Biochemist: Our target is a Cupin 2 conserved barrel domain-containing protein from Caudoviricetes, the tailed phages. What makes its binding site a chemical problem?

Structural biologist: It is mixed. Strands place greasy or aromatic residues (I16, L40, Y42, I44, F68, F91) beside charged and polar ones (E45, N64, E66, K87, Q89), with acidic D14 and D15 in a nearby loop. A binder must fill the greasy patches without leaving the charges poorly matched. Nothing here was measured at the bench: the structures and the outcomes are all computed.

Biochemist: Here are the sequences, numbered sequentially along each chain, not by an antibody scheme.
Target: MDIGNLGFKQEIVDDIIYREFEPTMDEDQLYWHKDAANRLIYVIEGEGWKLQMDNEIPFTLTENCEYFIQKETFHRLHLGKSKLILKIQEF
Starting nanobody, our first baseline: QVQLVESGGGLVQPRGSLRLSCAASGFTSSNYISSWYRQAPGKEREMVSTISSNGEYINYSDSVKGRFTISRDNAKNTVYLHMNSLKPEDTAVYYCNAIYGRGNPWGQGTQVTVSS

Biochemist: First round: S52K and N59Q in CDR2, with Y100Q and R102Y in CDR3. Would the binder bind better or worse?

Structural biologist: Far worse, by prediction, so the baseline stands. In it, the binder's R102 lies against I44 and forms a salt bridge with E45, N59 touches F91, and S52 and Y100 make only marginal contacts. The variant has no reliable modelled placement, so its new contacts can't be read. Tyrosine's lack of positive charge opposite E45 may contribute, but four mutations came together.

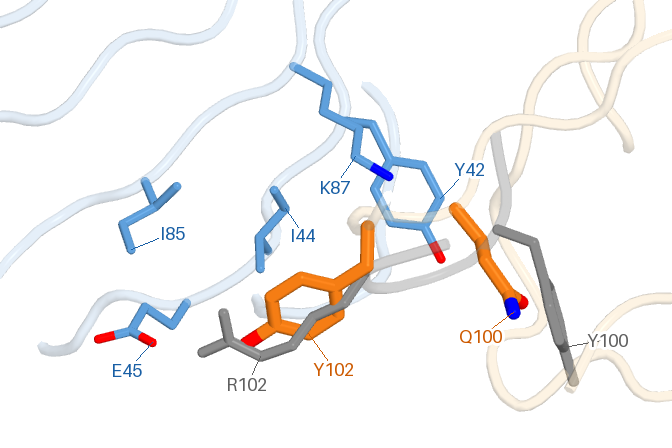
Close-up of R102Y and Y100Q, laid onto the earlier design's pose, with the old side chains gray, the new ones orange, and target residues Y42, I44, E45, I85 and K87 blue. Dashes in these pictures mark polar contacts in a single prediction; the text counts only contacts that most of the models share.

Biochemist: Next, S35D in CDR1 with G101Q, G103N and N104K in CDR3. Does this render the binder less effective?

Structural biologist: Yes, much less effective, the model says; we keep the baseline. There, S35 hydrogen-bonds to Q89, the backbones of G101 and G103 bond to K87, and N104 reaches I16, Y18 and K87. None of this can be traced with confidence afterwards. N104K would bring a second positive charge near K87, a plausible but unisolated problem.

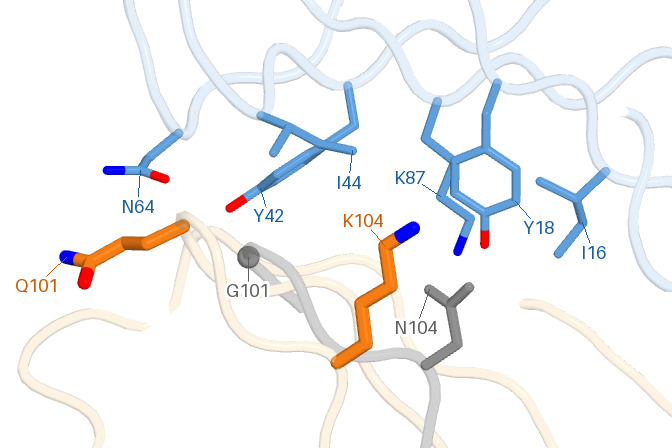
Close-up of G101Q and N104K, with target residues I16, Y18, Y42, I44, N64 and K87.

Biochemist: G103D alone, in CDR3. True or false: relative to the baseline, it would favor binding.

Structural biologist: False; predicted binding is about the same, and the mutation isn't carried forward. The backbone at 103 hydrogen-bonds to K87 before and after, which probably explains the tolerance, since that bond doesn't depend on the side chain. T50 also gains contact with F91, without a clear benefit.

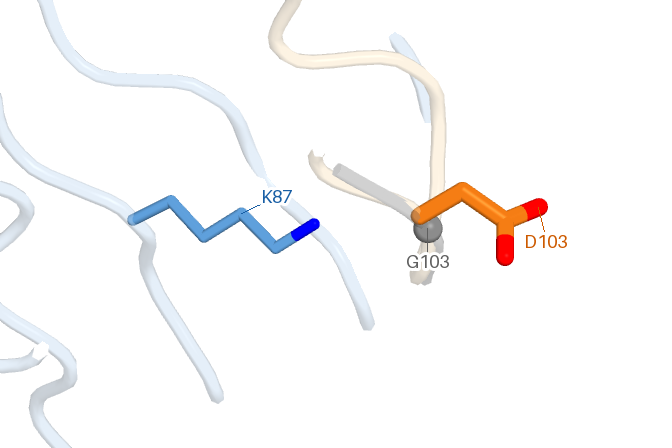
Close-up of G103D, with target residue K87.

Biochemist: Rate G101V, also in CDR3: helps, hurts, or neutral?

Structural biologist: Hurts, and badly, in the prediction. The baseline stays. G101 offers backbone hydrogen bonds to Y42 and K87, and with valine there the model loses its grip on the whole interface. A nonpolar side chain may simply suit this polar spot poorly. With one mutation, at least, the blame is clear.

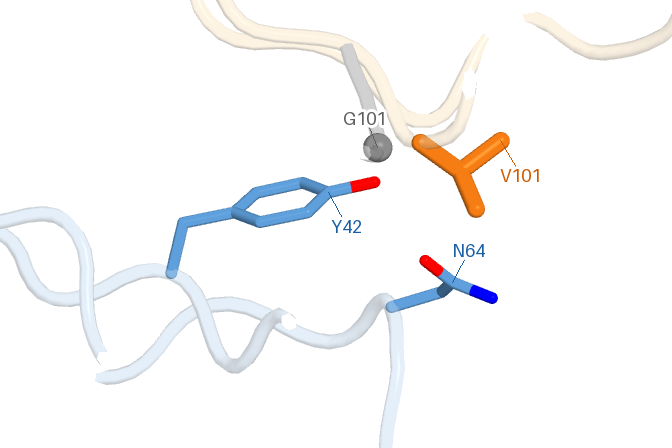
Close-up of G101V, laid onto the earlier design's pose, with target residues Y42 and N64.

Biochemist: What's the effect of S53W, in CDR2, on binding?

Structural biologist: Negative, strongly so as computed, and the baseline is unchanged. S53 hydrogen-bonds to E66 through both its backbone and its side chain. Tryptophan is far bulkier and lacks the serine hydroxyl, so it probably can't replace that pairing. No dependable contacts remain to show where the ring would go.

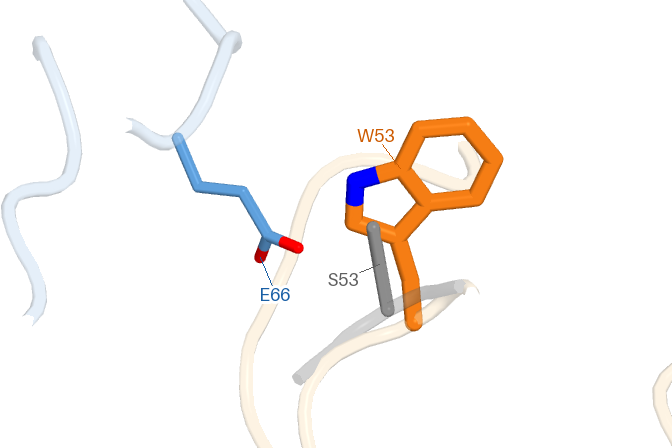
Close-up of S53W, laid onto the earlier design's pose, with target residue E66.

Biochemist: N59L in CDR2 plus R102Q in CDR3. Better or worse?

Structural biologist: Far worse, apparently, in the model; neither mutation is kept. Before the change, N59 rests on F91 and R102 pairs with E45. Glutamine is polar but uncharged, so it can't make a salt bridge. That is a likely weakness, though the pair doesn't separate it from N59L, and the variant's own contacts are too uncertain to help.

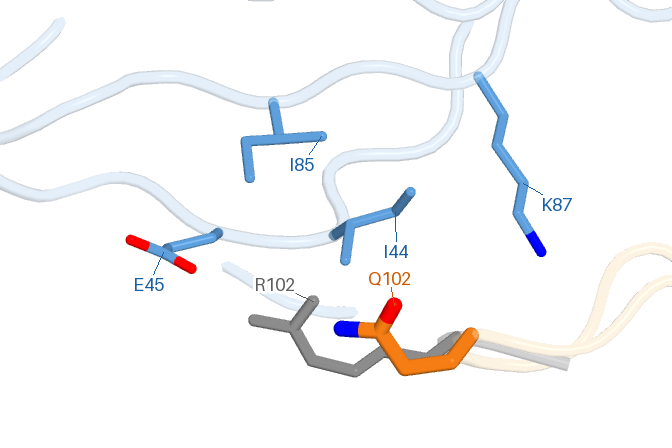
Close-up of R102Q, with target residues I44, E45, I85 and K87.

Biochemist: Does I33V in CDR1, together with N59D in CDR2, make the binder less effective?

Structural biologist: Yes, far less effective by prediction, so we return to the baseline. I33 nestles among L40, Y42 and E66, while N59 contacts F91. Valine is slightly smaller and may fill the first site less well, but N59D could equally be at fault. The interface isn't resolved well enough to tell.

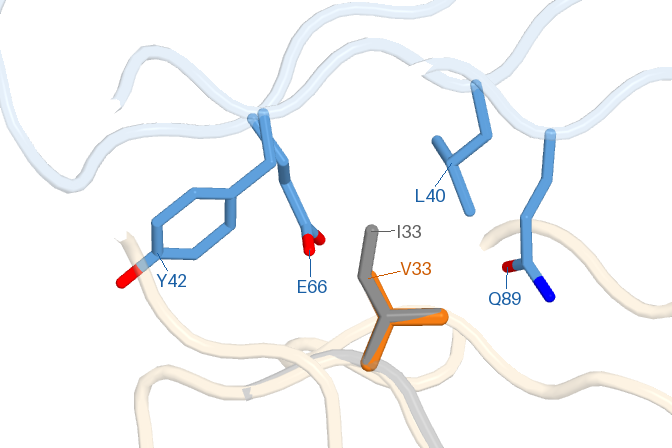
Close-up of I33V, laid onto the earlier design's pose, with target residues L40, Y42, E66 and Q89.

Biochemist: N59V alone, in CDR2. True or false: it would favor binding.

Structural biologist: False; predicted binding is essentially unaffected, and the baseline keeps N59. Asparagine and valine both touch F91, so this contact doesn't seem to need a polar side chain. T50 picks up F91 as well, again with no visible gain.

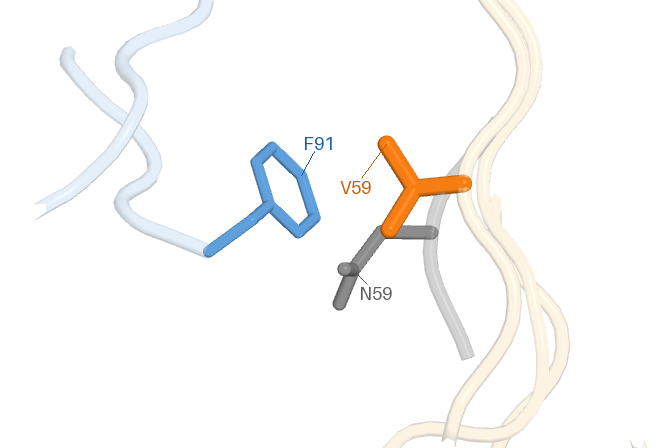
Close-up of N59V, with target residue F91.

Biochemist: Rate this set: Y57P in CDR2, with Y100I, G103Y and N104Y in CDR3.

Structural biologist: It hurts, severely, according to the prediction, and the baseline holds. Y57 lies against F68, and N104 touches I16 and K87 while hydrogen-bonding to Y18 and K87. Proline removes the aromatic ring facing F68, one possible cause among four. The model gives no trustworthy replacement contacts.

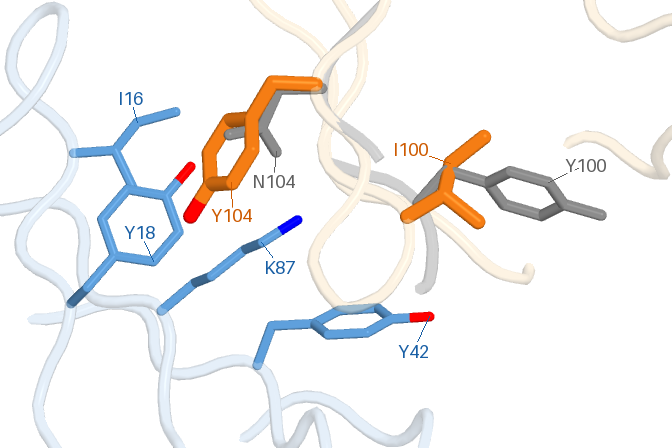
Close-up of N104Y and Y100I, laid onto the earlier design's pose, with target residues I16, Y18, Y42 and K87.

Biochemist: S35G in CDR1, T50N and Y57K in CDR2, G103A in CDR3. The effect?

Structural biologist: Negative, and large, in the computed ranking; nothing carries forward. The baseline has S35 bonded to Q89, Y57 against F68, T50 close to L40 and Q89, and a backbone bond from G103 to K87. Glycine has no side chain to bond with Q89, which may matter, but the mutations can't be untangled.

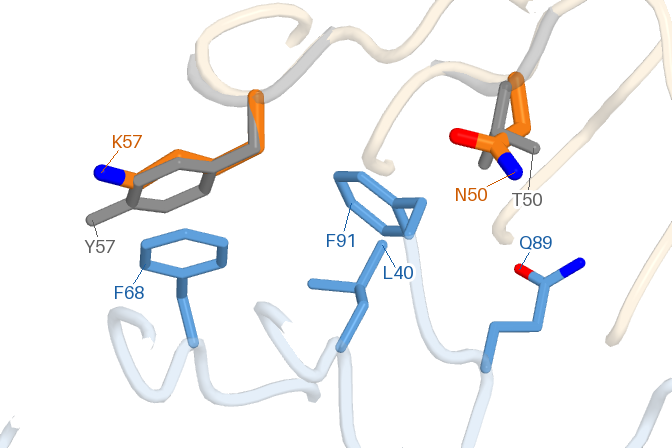
Close-up of Y57K and T50N, laid onto the earlier design's pose, with target residues L40, F68, Q89 and F91.

Biochemist: N31Y in CDR1, S52D in CDR2, Y100D and R102Y in CDR3. Better or worse?

Structural biologist: Much worse, the model suggests, and the baseline remains. The N31 side chain hydrogen-bonds to the backbone of N64, S52 sits near L40 and E66, and R102 pairs with E45. S52D would put a negative charge near E66, where repulsion is plausible. Still, any of the four could be responsible.

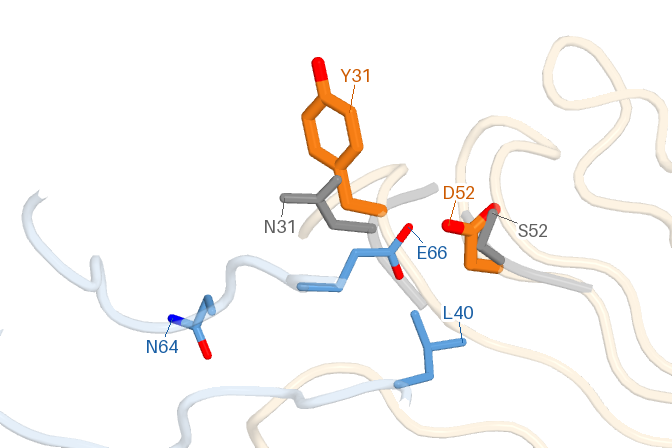
Close-up of N31Y and S52D, laid onto the earlier design's pose, with target residues L40, N64 and E66.

Biochemist: I33Y alone, in CDR1. Does it render the binder less effective?

Structural biologist: Yes, far less effective as predicted; I33 stays in the baseline. Isoleucine fits against L40, Y42 and E66. Tyrosine is larger and carries a polar hydroxyl, so crowding is a reasonable inference. The modelled interface is too unsure to confirm it, but no other mutation shares the blame.

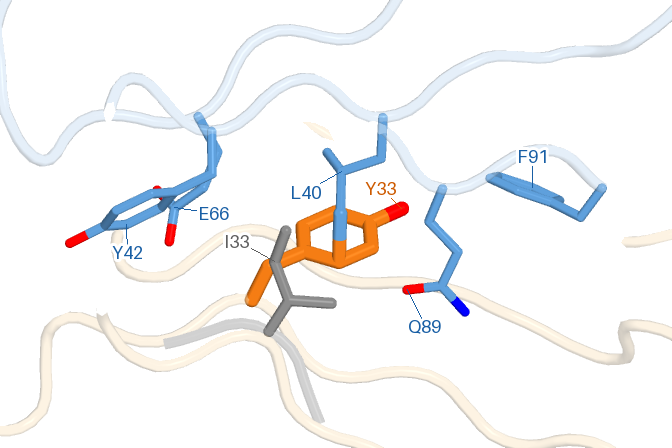
Close-up of I33Y, with target residues L40, Y42, E66, Q89 and F91.

Biochemist: I33T in CDR1, S53Y and Y57N in CDR2, G101D in CDR3. True or false: together they favor binding.

Structural biologist: False; they are predicted to disfavor it strongly, and the baseline is untouched. These positions meet the L40 and Y42 patch, E66, F68, and the Y42 and K87 strands, respectively. Threonine is more polar than isoleucine, perhaps a poor match for its greasy neighbors, but this is only one suspect of four.

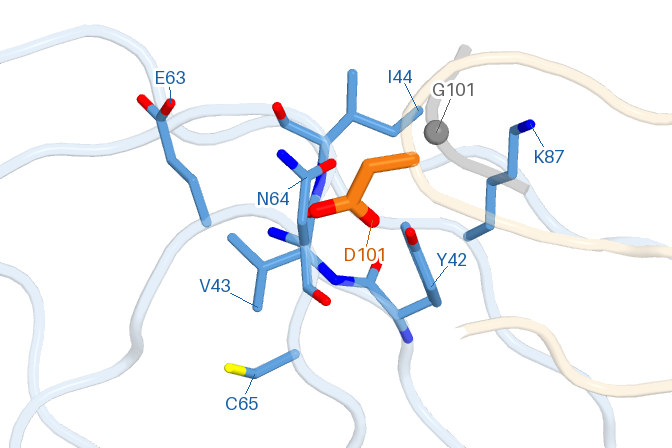
Close-up of G101D, laid onto the earlier design's pose, with target residues Y42, V43, I44, E63, N64, C65 and K87.

Biochemist: G55S in CDR2 with G101K in CDR3. Helps, hurts, or neutral?

Structural biologist: Helps, by prediction, so S55 and K101 enter the baseline. Position 55 has no steady target contact before or after. At 101, the backbone bonds to Y42 and K87 survive the change to lysine, and T50 now rests on F91. Lysine's positive charge may suit a site rich in acidic residues, but the pair doesn't show which mutation earns the gain.

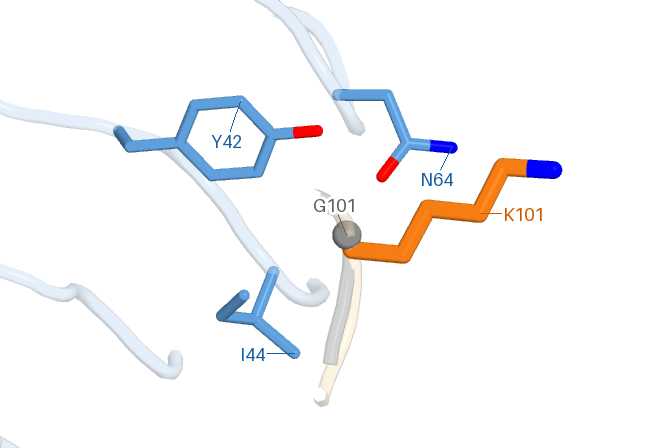
Close-up of G101K, with target residues Y42, I44 and N64.

Biochemist: From that baseline: T50W and S53N in CDR2, R102E and N104I in CDR3. The effect?

Structural biologist: Negative, by a wide predicted margin; the baseline keeps S55 and K101 and takes none of these. It has T50 on F91, S53 bonded to E66, R102 paired with E45, and N104 bonded to Y18 and K87. R102E would set like charges against each other at E45, a likely liability, though not an isolated one.

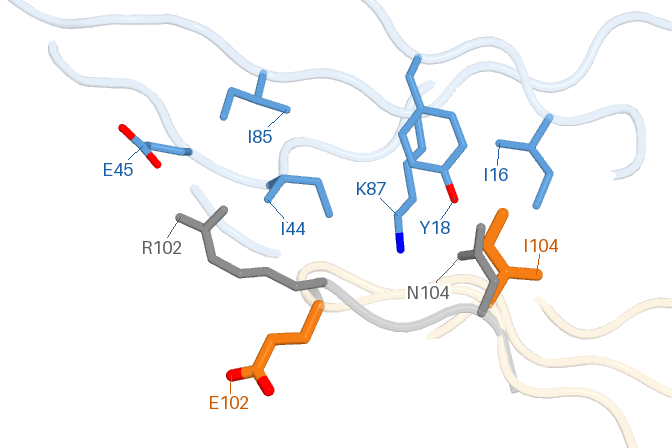
Close-up of N104I and R102E, laid onto the earlier design's pose, with target residues I16, Y18, I44, E45, I85 and K87.

Biochemist: T50F alone, in CDR2. Would the binder bind better or worse?

Structural biologist: Better, the model predicts, and F50 joins the baseline. Threonine touches only F91, whereas phenylalanine reaches L40, Q89 and F91, probably because its larger aromatic side chain covers more greasy surface. Elsewhere, Y37 gains contact with D14 and a hydrogen bond to its backbone, and K101 meets N64. There are costs: M47 leaves F91, N104 leaves I16, and K101 loses its backbone bond to K87.

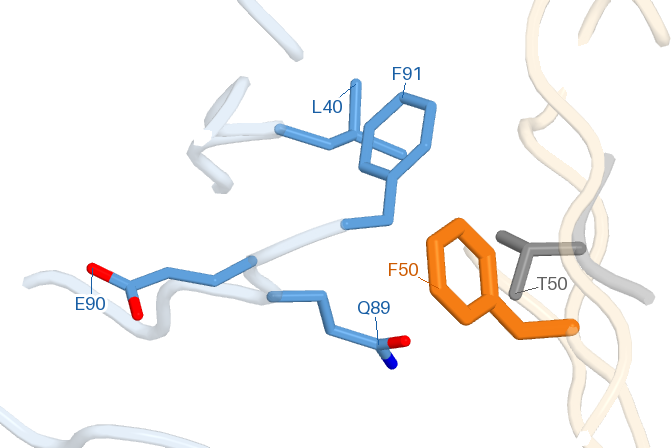
Close-up of T50F, with target residues L40, Q89, E90 and F91.

Biochemist: S29D, in CDR1. Does it render the binder less effective?

Structural biologist: No; it comes out about equally effective in the prediction, and S29 is retained. Neither serine nor aspartate makes a steady contact with the target, which fits the lack of effect.

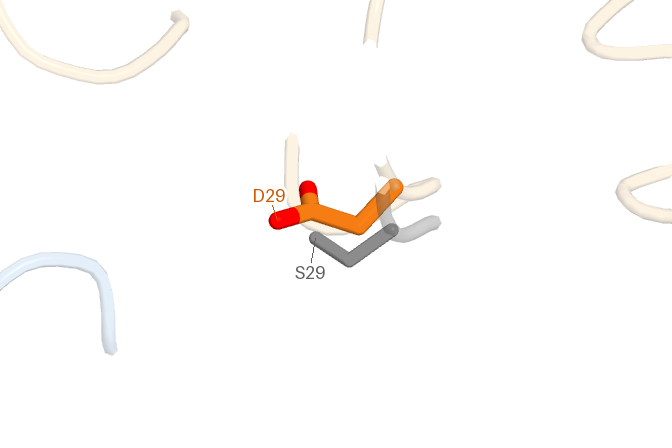
Close-up of S29D, with no target residue close enough to be drawn.

Biochemist: S52H and Y57V, both in CDR2. True or false: they would favor binding.

Structural biologist: False; the prediction is far worse, and the baseline stays put. By now S52 rests on L40, and Y57 touches both F68 and F91. Valine has no aromatic ring to offer those two phenylalanines, a plausible loss, but S52H may share the blame. The new contacts can't be read reliably.

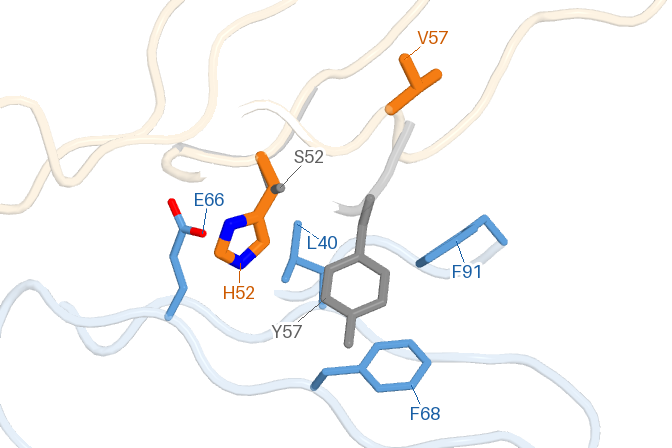
Close-up of S52H and Y57V, laid onto the earlier design's pose, with target residues L40, E66, F68 and F91.

Biochemist: S34A in CDR1, N54D and E56R in CDR2, G103D in CDR3. Rate the set.

Structural biologist: It helps, in the model's estimate, and all four mutations are carried forward. The contacts don't explain why. None of the four positions has a steady contact beforehand, and the only newcomer, D54, brings a negative charge close to E66, which should be unfavorable if anything. The credit belongs to the set.

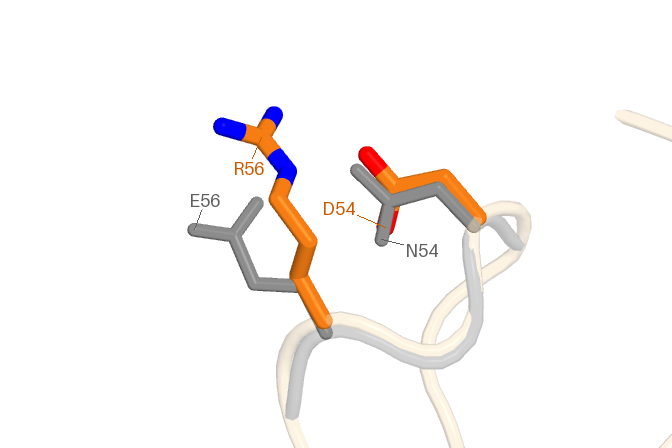
Close-up of N54D and E56R, with no target residue close enough to be drawn.

Biochemist: So where does that leave us?

Structural biologist: With this last baseline as the best design overall, predicted to be far better than the start. It carries S34A, T50F, N54D, G55S, E56R, G101K and G103D.
Final nanobody: QVQLVESGGGLVQPRGSLRLSCAASGFTSSNYIASWYRQAPGKEREMVSFISSDSRYINYSDSVKGRFTISRDNAKNTVYLHMNSLKPEDTAVYYCNAIYKRDNPWGQGTQVTVSS

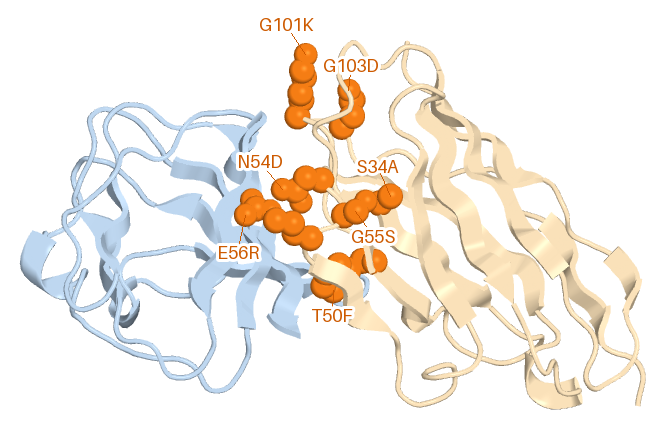
The whole final complex, with the target pale blue, the binder pale orange, and the side chains that differ from the start as orange spheres.

Biochemist: What, then, does this target want from a binder?

Structural biologist: The predictions favor a greasy center. Keep isoleucine at 33, against L40 and Y42: tyrosine alone fails there, and valine and threonine fail in company. Put phenylalanine at 50, over L40 and F91; tryptophan and asparagine appear only in failing groups, so they remain unsettled. Keep Y57 for F68 and F91, since every group that replaces it fares far worse.

Biochemist: And the polar positions?

Structural biologist: Around that center, charge and hydrogen bonding seem to matter. Keep a small serine at 53 for E66, and avoid tryptophan there. R102 looks valuable opposite E45, as its tyrosine, glutamine and glutamate replacements all sit in failing groups, though none was tried alone. S35, bonded to Q89, and N104, bonded to K87, are also safer left alone, on similarly shared evidence. At 101, lysine is accepted alongside G55S, while valine alone is not. In the final model, Y37 and R45 also engage D14, R45 through a salt bridge.

Biochemist: Where is there freedom?

Structural biologist: At 59, valine does as well as asparagine, and 29 tolerates aspartate. At 103, aspartate is neutral alone and acceptable within the last set. Away from the contacts, small changes may still add up, but here the model shows a gain without showing its cause.